# Designing a minibinder against an N-acetyltransferase

The target is an N-acetyltransferase, with this sequence: MRFEPFVLDGEHQRVPVSIEPMTQEDAESTDSPPTWQTSWTSEYLADDRFEKYAAKAGNELIALGAYEILEHSLVVHIAYMEAQPGSNPTMDGGRPKYAGIGRLMIAYGIKLSIDNGFAGDVVLEAKTGELARHYERDFGAVRLPMFASSAPRYLIADEAAKRIFFTYLA

The starting minibinder has 74 residues: MSEEKLREIRRLLIAALFYADIYERRKGGSGSSSRFSEKLAFLAEIFRIAKRSDDEEVVEAALKILKEYFERMQ

Computed backbone of the complex, before any changes:
Amino acid sequence: MRFEPFVLDGEHQRVPVSIEPMTQEDAESTDSPPTWQTSWTSEYLADDRFEKYAAKAGNELIALGAYEILEHSLVVHIAYMEAQPGSNPTMDGGRPKYAGIGRLMIAYGIKLSIDNGFAGDVVLEAKTGELARHYERDFGAVRLPMFASSAPRYLIADEAAKRIFFTYLA
Amino acid sequence: MSEEKLREIRRLLIAALFYADIYERRKGGSGSSSRFSEKLAFLAEIFRIAKRSDDEEVVEAALKILKEYFERMQ
Repeated sequence: MRFEPFVLDGEHQRVPVSIEPMTQEDAESTDSPPTWQTSWTSEYLADDRFEKYAAKAGNELIALGAYEILEHSLVVHIAYMEAQPGSNPTMDGGRPKYAGIGRLMIAYGIKLSIDNGFAGDVVLEAKTGELARHYERDFGAVRLPMFASSAPRYLIADEAAKRIFFTYLA
Repeated sequence: MSEEKLREIRRLLIAALFYADIYERRKGGSGSSSRFSEKLAFLAEIFRIAKRSDDEEVVEAALKILKEYFERMQ
């Protein structure tokens, strides 16, 4: 069995996706129309602590993710992830071009966790209550205790992580 | 110790270590470790042993240590 990424098109058909290290060209494209919500050329995202990846359907950049490998915590932190504007569910103007981008980028974080020996444990933030309920309901995320953060953090682990990862095993 | 209680303790430890790890990375600079960092590196090593062991006695002993340290951090 191997990890085979995909998303769904408007006809609910699987579209193969490649996930590779983000290039400078990938990052720069986020600053050109249609402009992404985050500038992936920013100094914050240039920080070496982030391992950054681009998801592509053919030659089309459909998502970017920034991950931190936290060796003391034994988790992967999904620090930033963003779908292309045409597939971002928070954008007005009709149905997204591709569905399942969020699940895919979480699954890649789980893959990084497995590859580093962290058993698929990942941590991420939810910017909104709606996103938090989505993570809990649809990805089996559990809220972590807070020590001094304005944003709640969620753990995906164990059977929840397995179910998400198994979506992409062939 | 029940599996549910064990998972609860592991979540609490993950939260504490995540918080310290993120803050340490973002305060960054010279790379010198604080006393706080040194305690968390020690706890992380105990957690690493517990997370990878299939010996219940080792896991219980490690988690008792982690719980005691974590309670003192509150």

All the structures and binding effects described here are computed predictions, not measurements.

Mutant 1. We begin with I14->N and F18->E in the binder's first helix, and the design ranks worse. Both mutations trade a hydrophobic side chain for a polar one. Neither version docks reliably, so we have no contacts to explain the drop. The starting design remains our baseline, the best design so far.

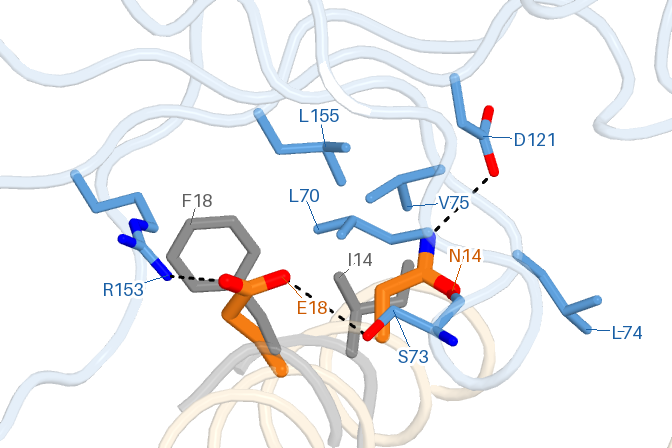
I14->N and F18->E, with old side chains in gray, new ones in orange, and target residues including L70, V75 and L155 in blue. Only one of the repeated predictions is pictured each time, with dashes for its possible hydrogen bonds; some don't hold up in repeat predictions, and the text doesn't count them.

Mutant 2. Next come F18->H in helix 1 and R48->N in helix 2, which also rank worse. Position 18 again becomes more polar, but with two mutations and no dependable placement on the target, the cause stays open. The baseline is unchanged.

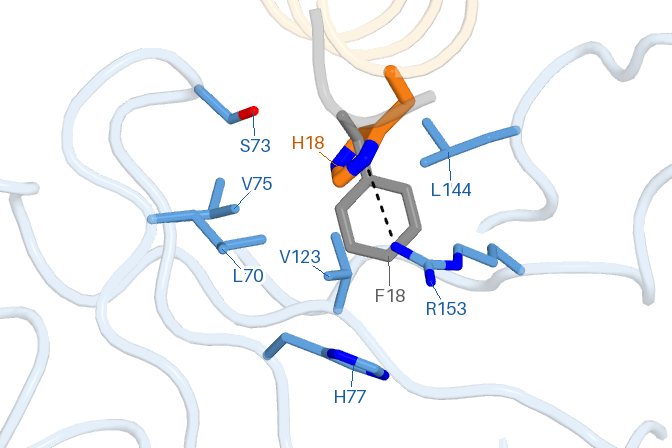
F18->H, shown with target residues including L70, V123 and R153.

Mutant 3. With L12->G and A15->F, both in helix 1, the ranking is worse again. Glycine may loosen the helix, and phenylalanine may need more room than is available, though there is still no trustworthy complex in which to check. We keep neither.

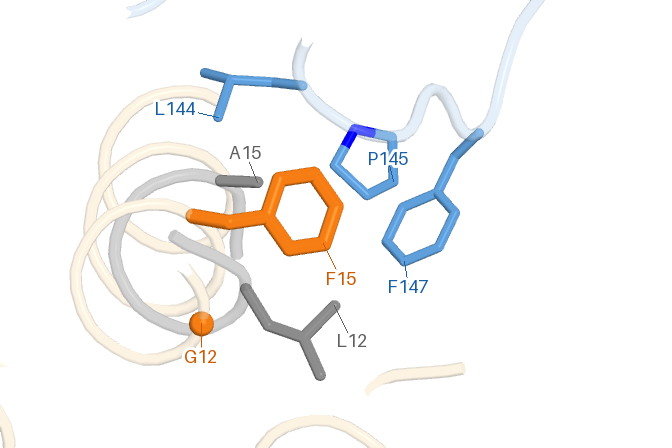
L12->G and A15->F, with target residues L144, P145 and F147.

Mutant 4. Now take F18->V and I22->L, a turn apart on helix 1. This mutant ranks better, and a credible complex appears. V18 rests against target L70, V123 and R153, and its backbone hydrogen-bonds to target S73. L22 meets target L70 and H77. A compact hydrophobic residue at 18 may fit where phenylalanine is too bulky and glutamate or histidine too polar, although L22 could share the credit. Both enter the baseline.

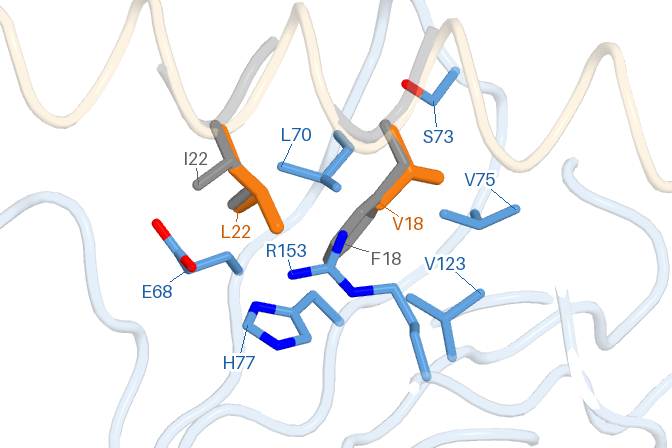
F18->V and I22->L amid target residues including L70, H77, V123 and R153.

Mutant 5. Y19->P in helix 1 and F70->I in helix 3 together rank better. Both old rings lie against target F147, which their replacements only graze. Elsewhere, binder D21 gains hydrogen bonds to the target backbone at H72 and S73, and binder R25 to that at R49, while binder L12 leaves target P145. Proline usually strains a helix, but shedding the rings perhaps lets this one settle against the target's loops. We carry both forward.

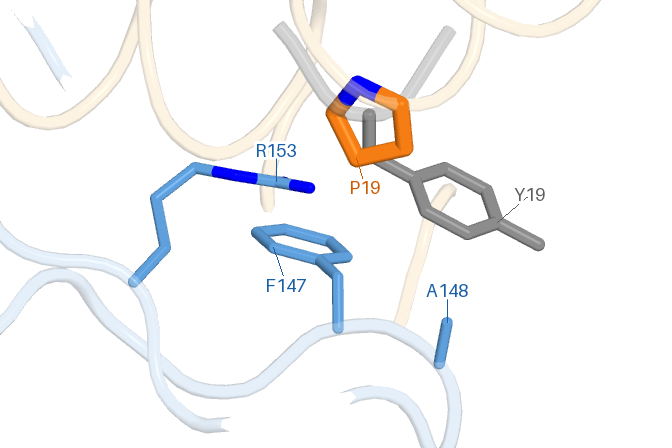
Y19->P, with target residues F147, A148 and R153.

Mutant 6. Three mutations in helix 1, R7->N, R11->E and R25->Y, give a worse ranking. In the baseline, R7 touches target D158, R11 lies on target V142 and L144, and R25 forms a salt bridge with target E68 and hydrogen bonds to the target backbone. N7 and E11 make only glancing contact, and Y25 holds nothing consistently. The binder also shifts, and its L40 leaves target H72. Losing the R25 network is a plausible cause, and the baseline stands.

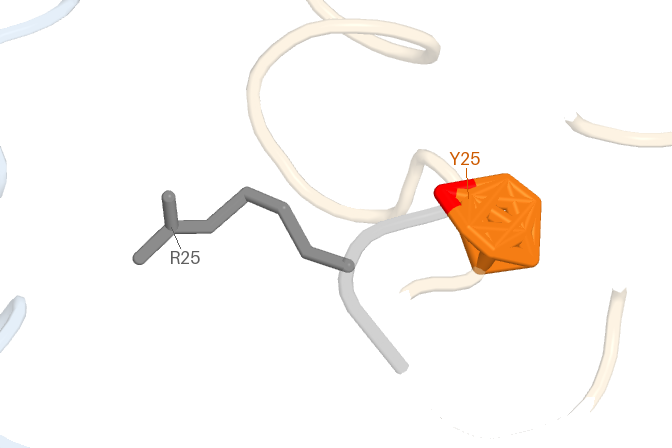
R25->Y, with the old binder overlaid on the new pose and no target residue near enough to draw.

Mutant 7. Staying in helix 1, we try R7->S, R10->L and A15->R, and the result ranks far worse. The binder no longer has a reliable position. The mutations remove R10's salt bridge to target D121 and R7's contact with target D158, and put a long, charged side chain where alanine meets target P145. Lost charge pairing and crowding could both contribute. All three are discarded.

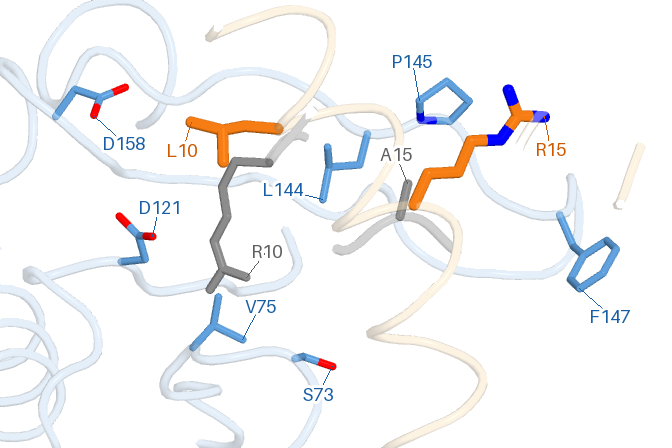
R10->L and A15->R, with target residues including D121, P145 and D158.

Mutant 8. The pair D21->E in helix 1 and M73->N in helix 3 ranks better. E21 keeps aspartate's hydrogen bonds to target H72 and S73, adds one to the backbone of target E71, and now leans on H72 as well. Its extra methylene probably helps it reach along this loop. Binder N73 stays on target F147 and gains a backbone-to-backbone hydrogen bond with target A148. Although binder R25 loses its bond to target I69, and binder R26 comes near the like-charged target R49, this becomes the baseline.

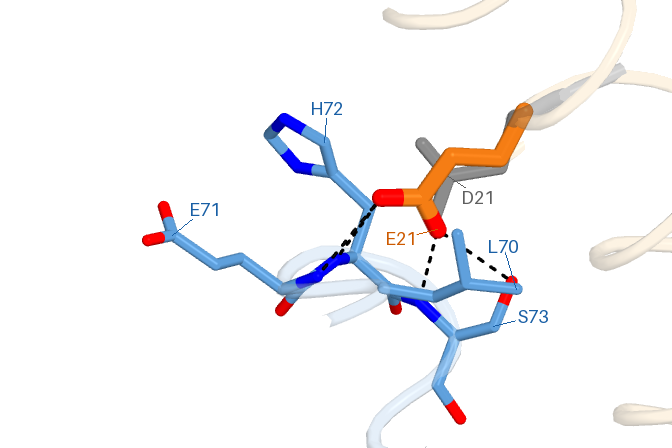
D21->E beside target residues L70, E71, H72 and S73.

Mutant 9. K27->N in helix 1 and N73->Q in helix 3 leave the ranking about the same. Position 27 has no lasting target contact either way. Q73 still touches target F147 but lacks the bond to target A148, suggesting that this bond is dispensable. Binder P19 gains contact with F147, while binder R7 loses a salt bridge to target D158. We stay with the baseline.

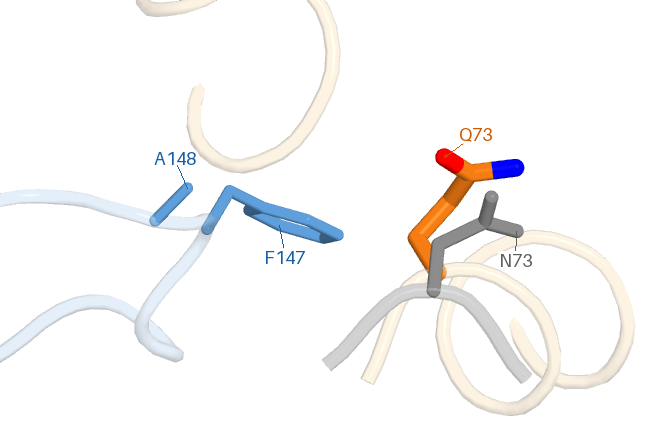
N73->Q, with target residues F147 and A148.

Mutant 10. Here R25->E in helix 1 accompanies L40->E in helix 2, and the design ranks worse. R25 pairs with target E68, bonds to the backbone of target R49 and lies along target L70. E25 only brushes R49 and E68, and likely repels the latter. E40 gives up leucine's contact with target H72, and binder Y69 comes off target F147. Either mutation could be responsible, and neither is kept.

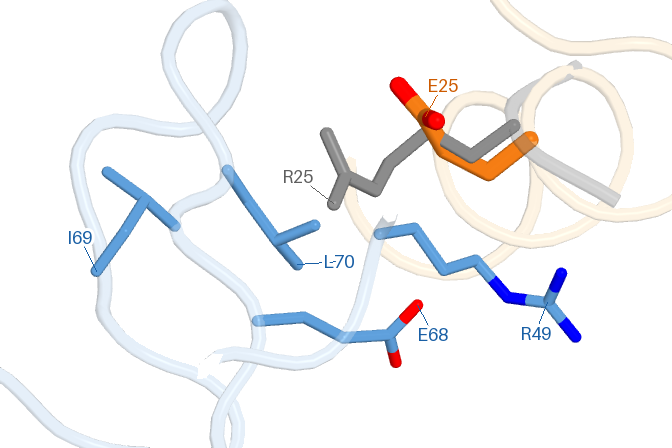
R25->E, with target residues R49, E68, I69 and L70.

Mutant 11. What about I14->W and L22->R in helix 1? They rank far worse, and the docking becomes uncertain. In the baseline, I14 sits on target V75 and L155, and L22 on target L70 and H77. These strand surfaces seem suited to modest aliphatic side chains, so tryptophan may be too large and arginine's charge costly to bury. The baseline holds.

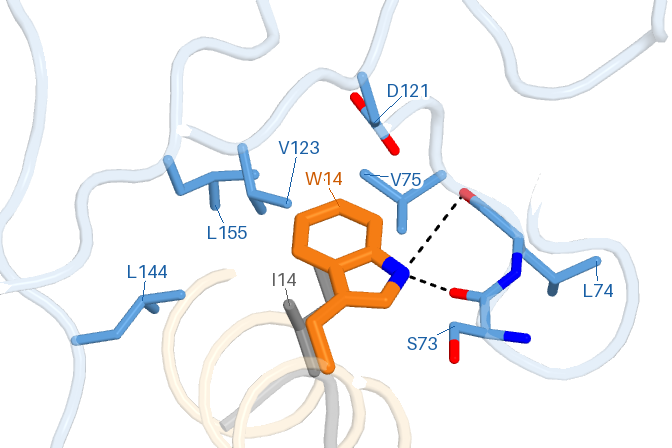
I14->W among target residues including V75, V123 and L155.

Mutant 12. One mutation in each helix, R11->V, F47->R and K67->R, produces a better ranking. Where F47 has no stable target contact, R47 hydrogen-bonds to the backbone of target H72 and rests on target L74. V11 only skims the target, losing arginine's packing on target V142 and L144, and position 67 stays off the interface. Binder R10 also gains a salt bridge to target D158, and binder A15 and P19 gain packing, though R10 loses its bonds to the target backbone. R47 is a likely contributor but is not tested alone. All three join the baseline.

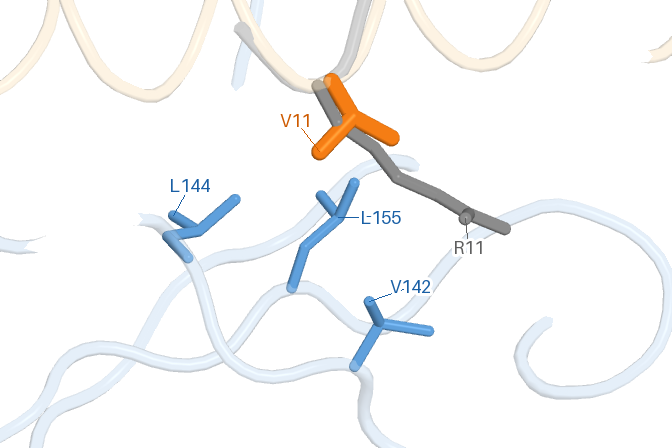
R11->V, with target residues V142, L144 and L155.

Mutant 13. Combining I14->V and A15->G in helix 1 with A44->K in helix 2 makes little difference to the ranking. V14 keeps target V75 and trades target L155 for L144. G15 retains only a trace of alanine's packing on target L144 and P145, and binder R7, A16 and F36 lose contacts too. K44, however, reaches target H72 with a new hydrogen bond. Gains and losses may cancel, and we keep the baseline.

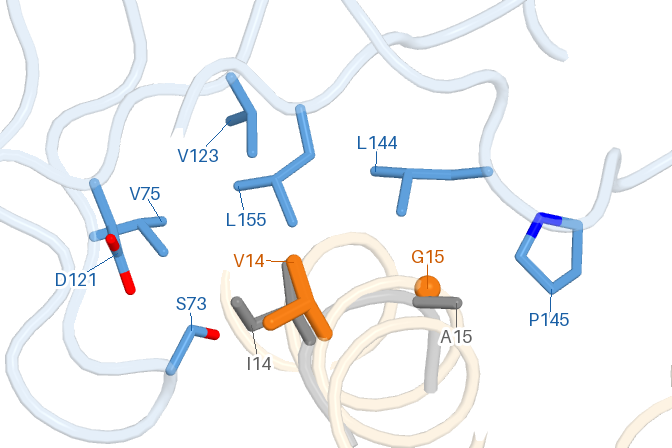
I14->V and A15->G, with target residues including V75, L144, P145 and L155.

Mutant 14. When A15->G is paired instead with R10->K, the mutant ranks worse. K10 preserves the salt bridges to target D121 and D158, whereas G15 again has scant contact with target L144 and P145. Binder R47 loses its bond to target H72, although binder I14 and R25 gain contacts. The missing alanine methyl, useful for both packing and helix stability, is the likelier culprit. Neither mutation is adopted here.

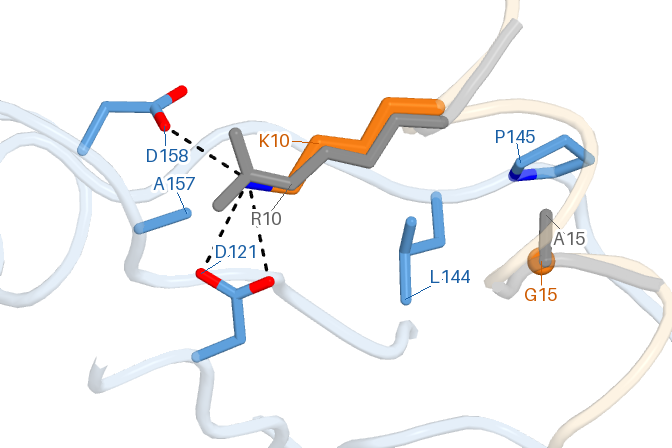
R10->K and A15->G, with target residues including D121, L144, P145 and D158.

Mutant 15. R10->K returns with R7->F in helix 1 and F36->N in helix 2, and this combination ranks better. F7 exchanges a salt bridge with target D158 for hydrophobic contact with target V142, while K10 still pairs with target D121 and D158. N36 gives up phenylalanine's contact with target H72, and binder R25 regains its bond to the backbone of target I69. Perhaps position 7 is more useful for packing when position 10 already serves both aspartates. All three pass into the baseline.

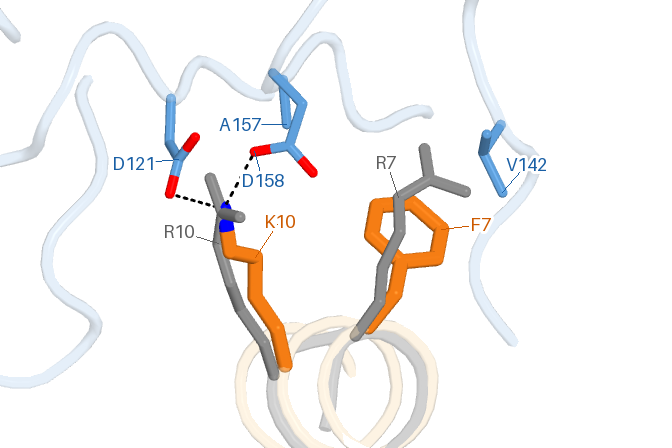
R7->F and R10->K, with target residues D121, V142, A157 and D158.

Mutant 16. F7->Y, L17->V and E21->V, all in helix 1, rank far worse. V21 still touches target L70, but its side chain cannot hydrogen-bond to target E71, H72 or S73. Binder positions 17 and 18 both lose their backbone bonds to S73, and Y7 only grazes target V142. Binder V18 and L40 also part from target V123 and H72, respectively. Losing the polar network probably matters most, though the mutations are not separated. None is kept.

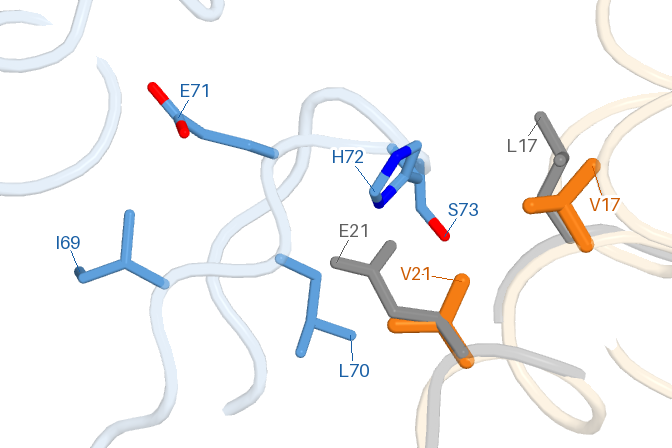
L17->V and E21->V, with target residues I69, L70, E71, H72 and S73.

The best design overall is mutant 15, which ranks far better than the start and has a confidently predicted interface. It carries R7->F, R10->K, R11->V, F18->V, Y19->P, D21->E, I22->L, F36->N, F47->R, K67->R, F70->I and M73->N.

Its sequence is: MSEEKLFEIKVLLIAALVPAELYERRKGGSGSSSRNSEKLAFLAEIRRIAKRSDDEEVVEAALKILREYIERNQ

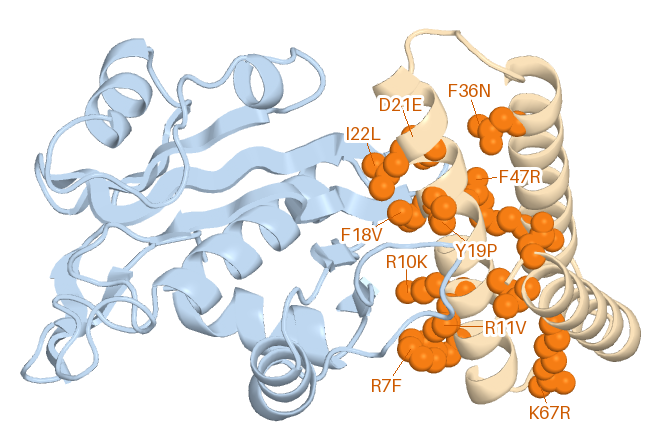
The final complex, with the target in pale blue, the binder in pale orange, and side chains that differ from the start as orange spheres.

So what does this target want? The predictions favor an interface carried by helix 1, with modest hydrophobic side chains at its center: I14 on target V75, L144 and L155, A15 on target L144 and P145, V18 on target L70 and V123, and L22 on target L70 and H77. F7 extends this surface to target V142.

Around that center, they favor lysine or arginine at binder position 10 for target D121 and D158, glutamate at 21 for the target's E71 to S73 loop, and arginine at 25 for target E68 and the nearby backbone. In helix 2, L40 and R47 support the contact at target H72, while binder A16, P19, Y69, I70 and N73 gather around target F147.

Because the mutations come in groups, the warnings for individual positions are inferences. The predictions favor avoiding large aromatic or polar residues at 14 and 18, bulk at 15, charge at 22, and the loss of the positive charge at 10, the carboxylate at 21 or the arginine at 25.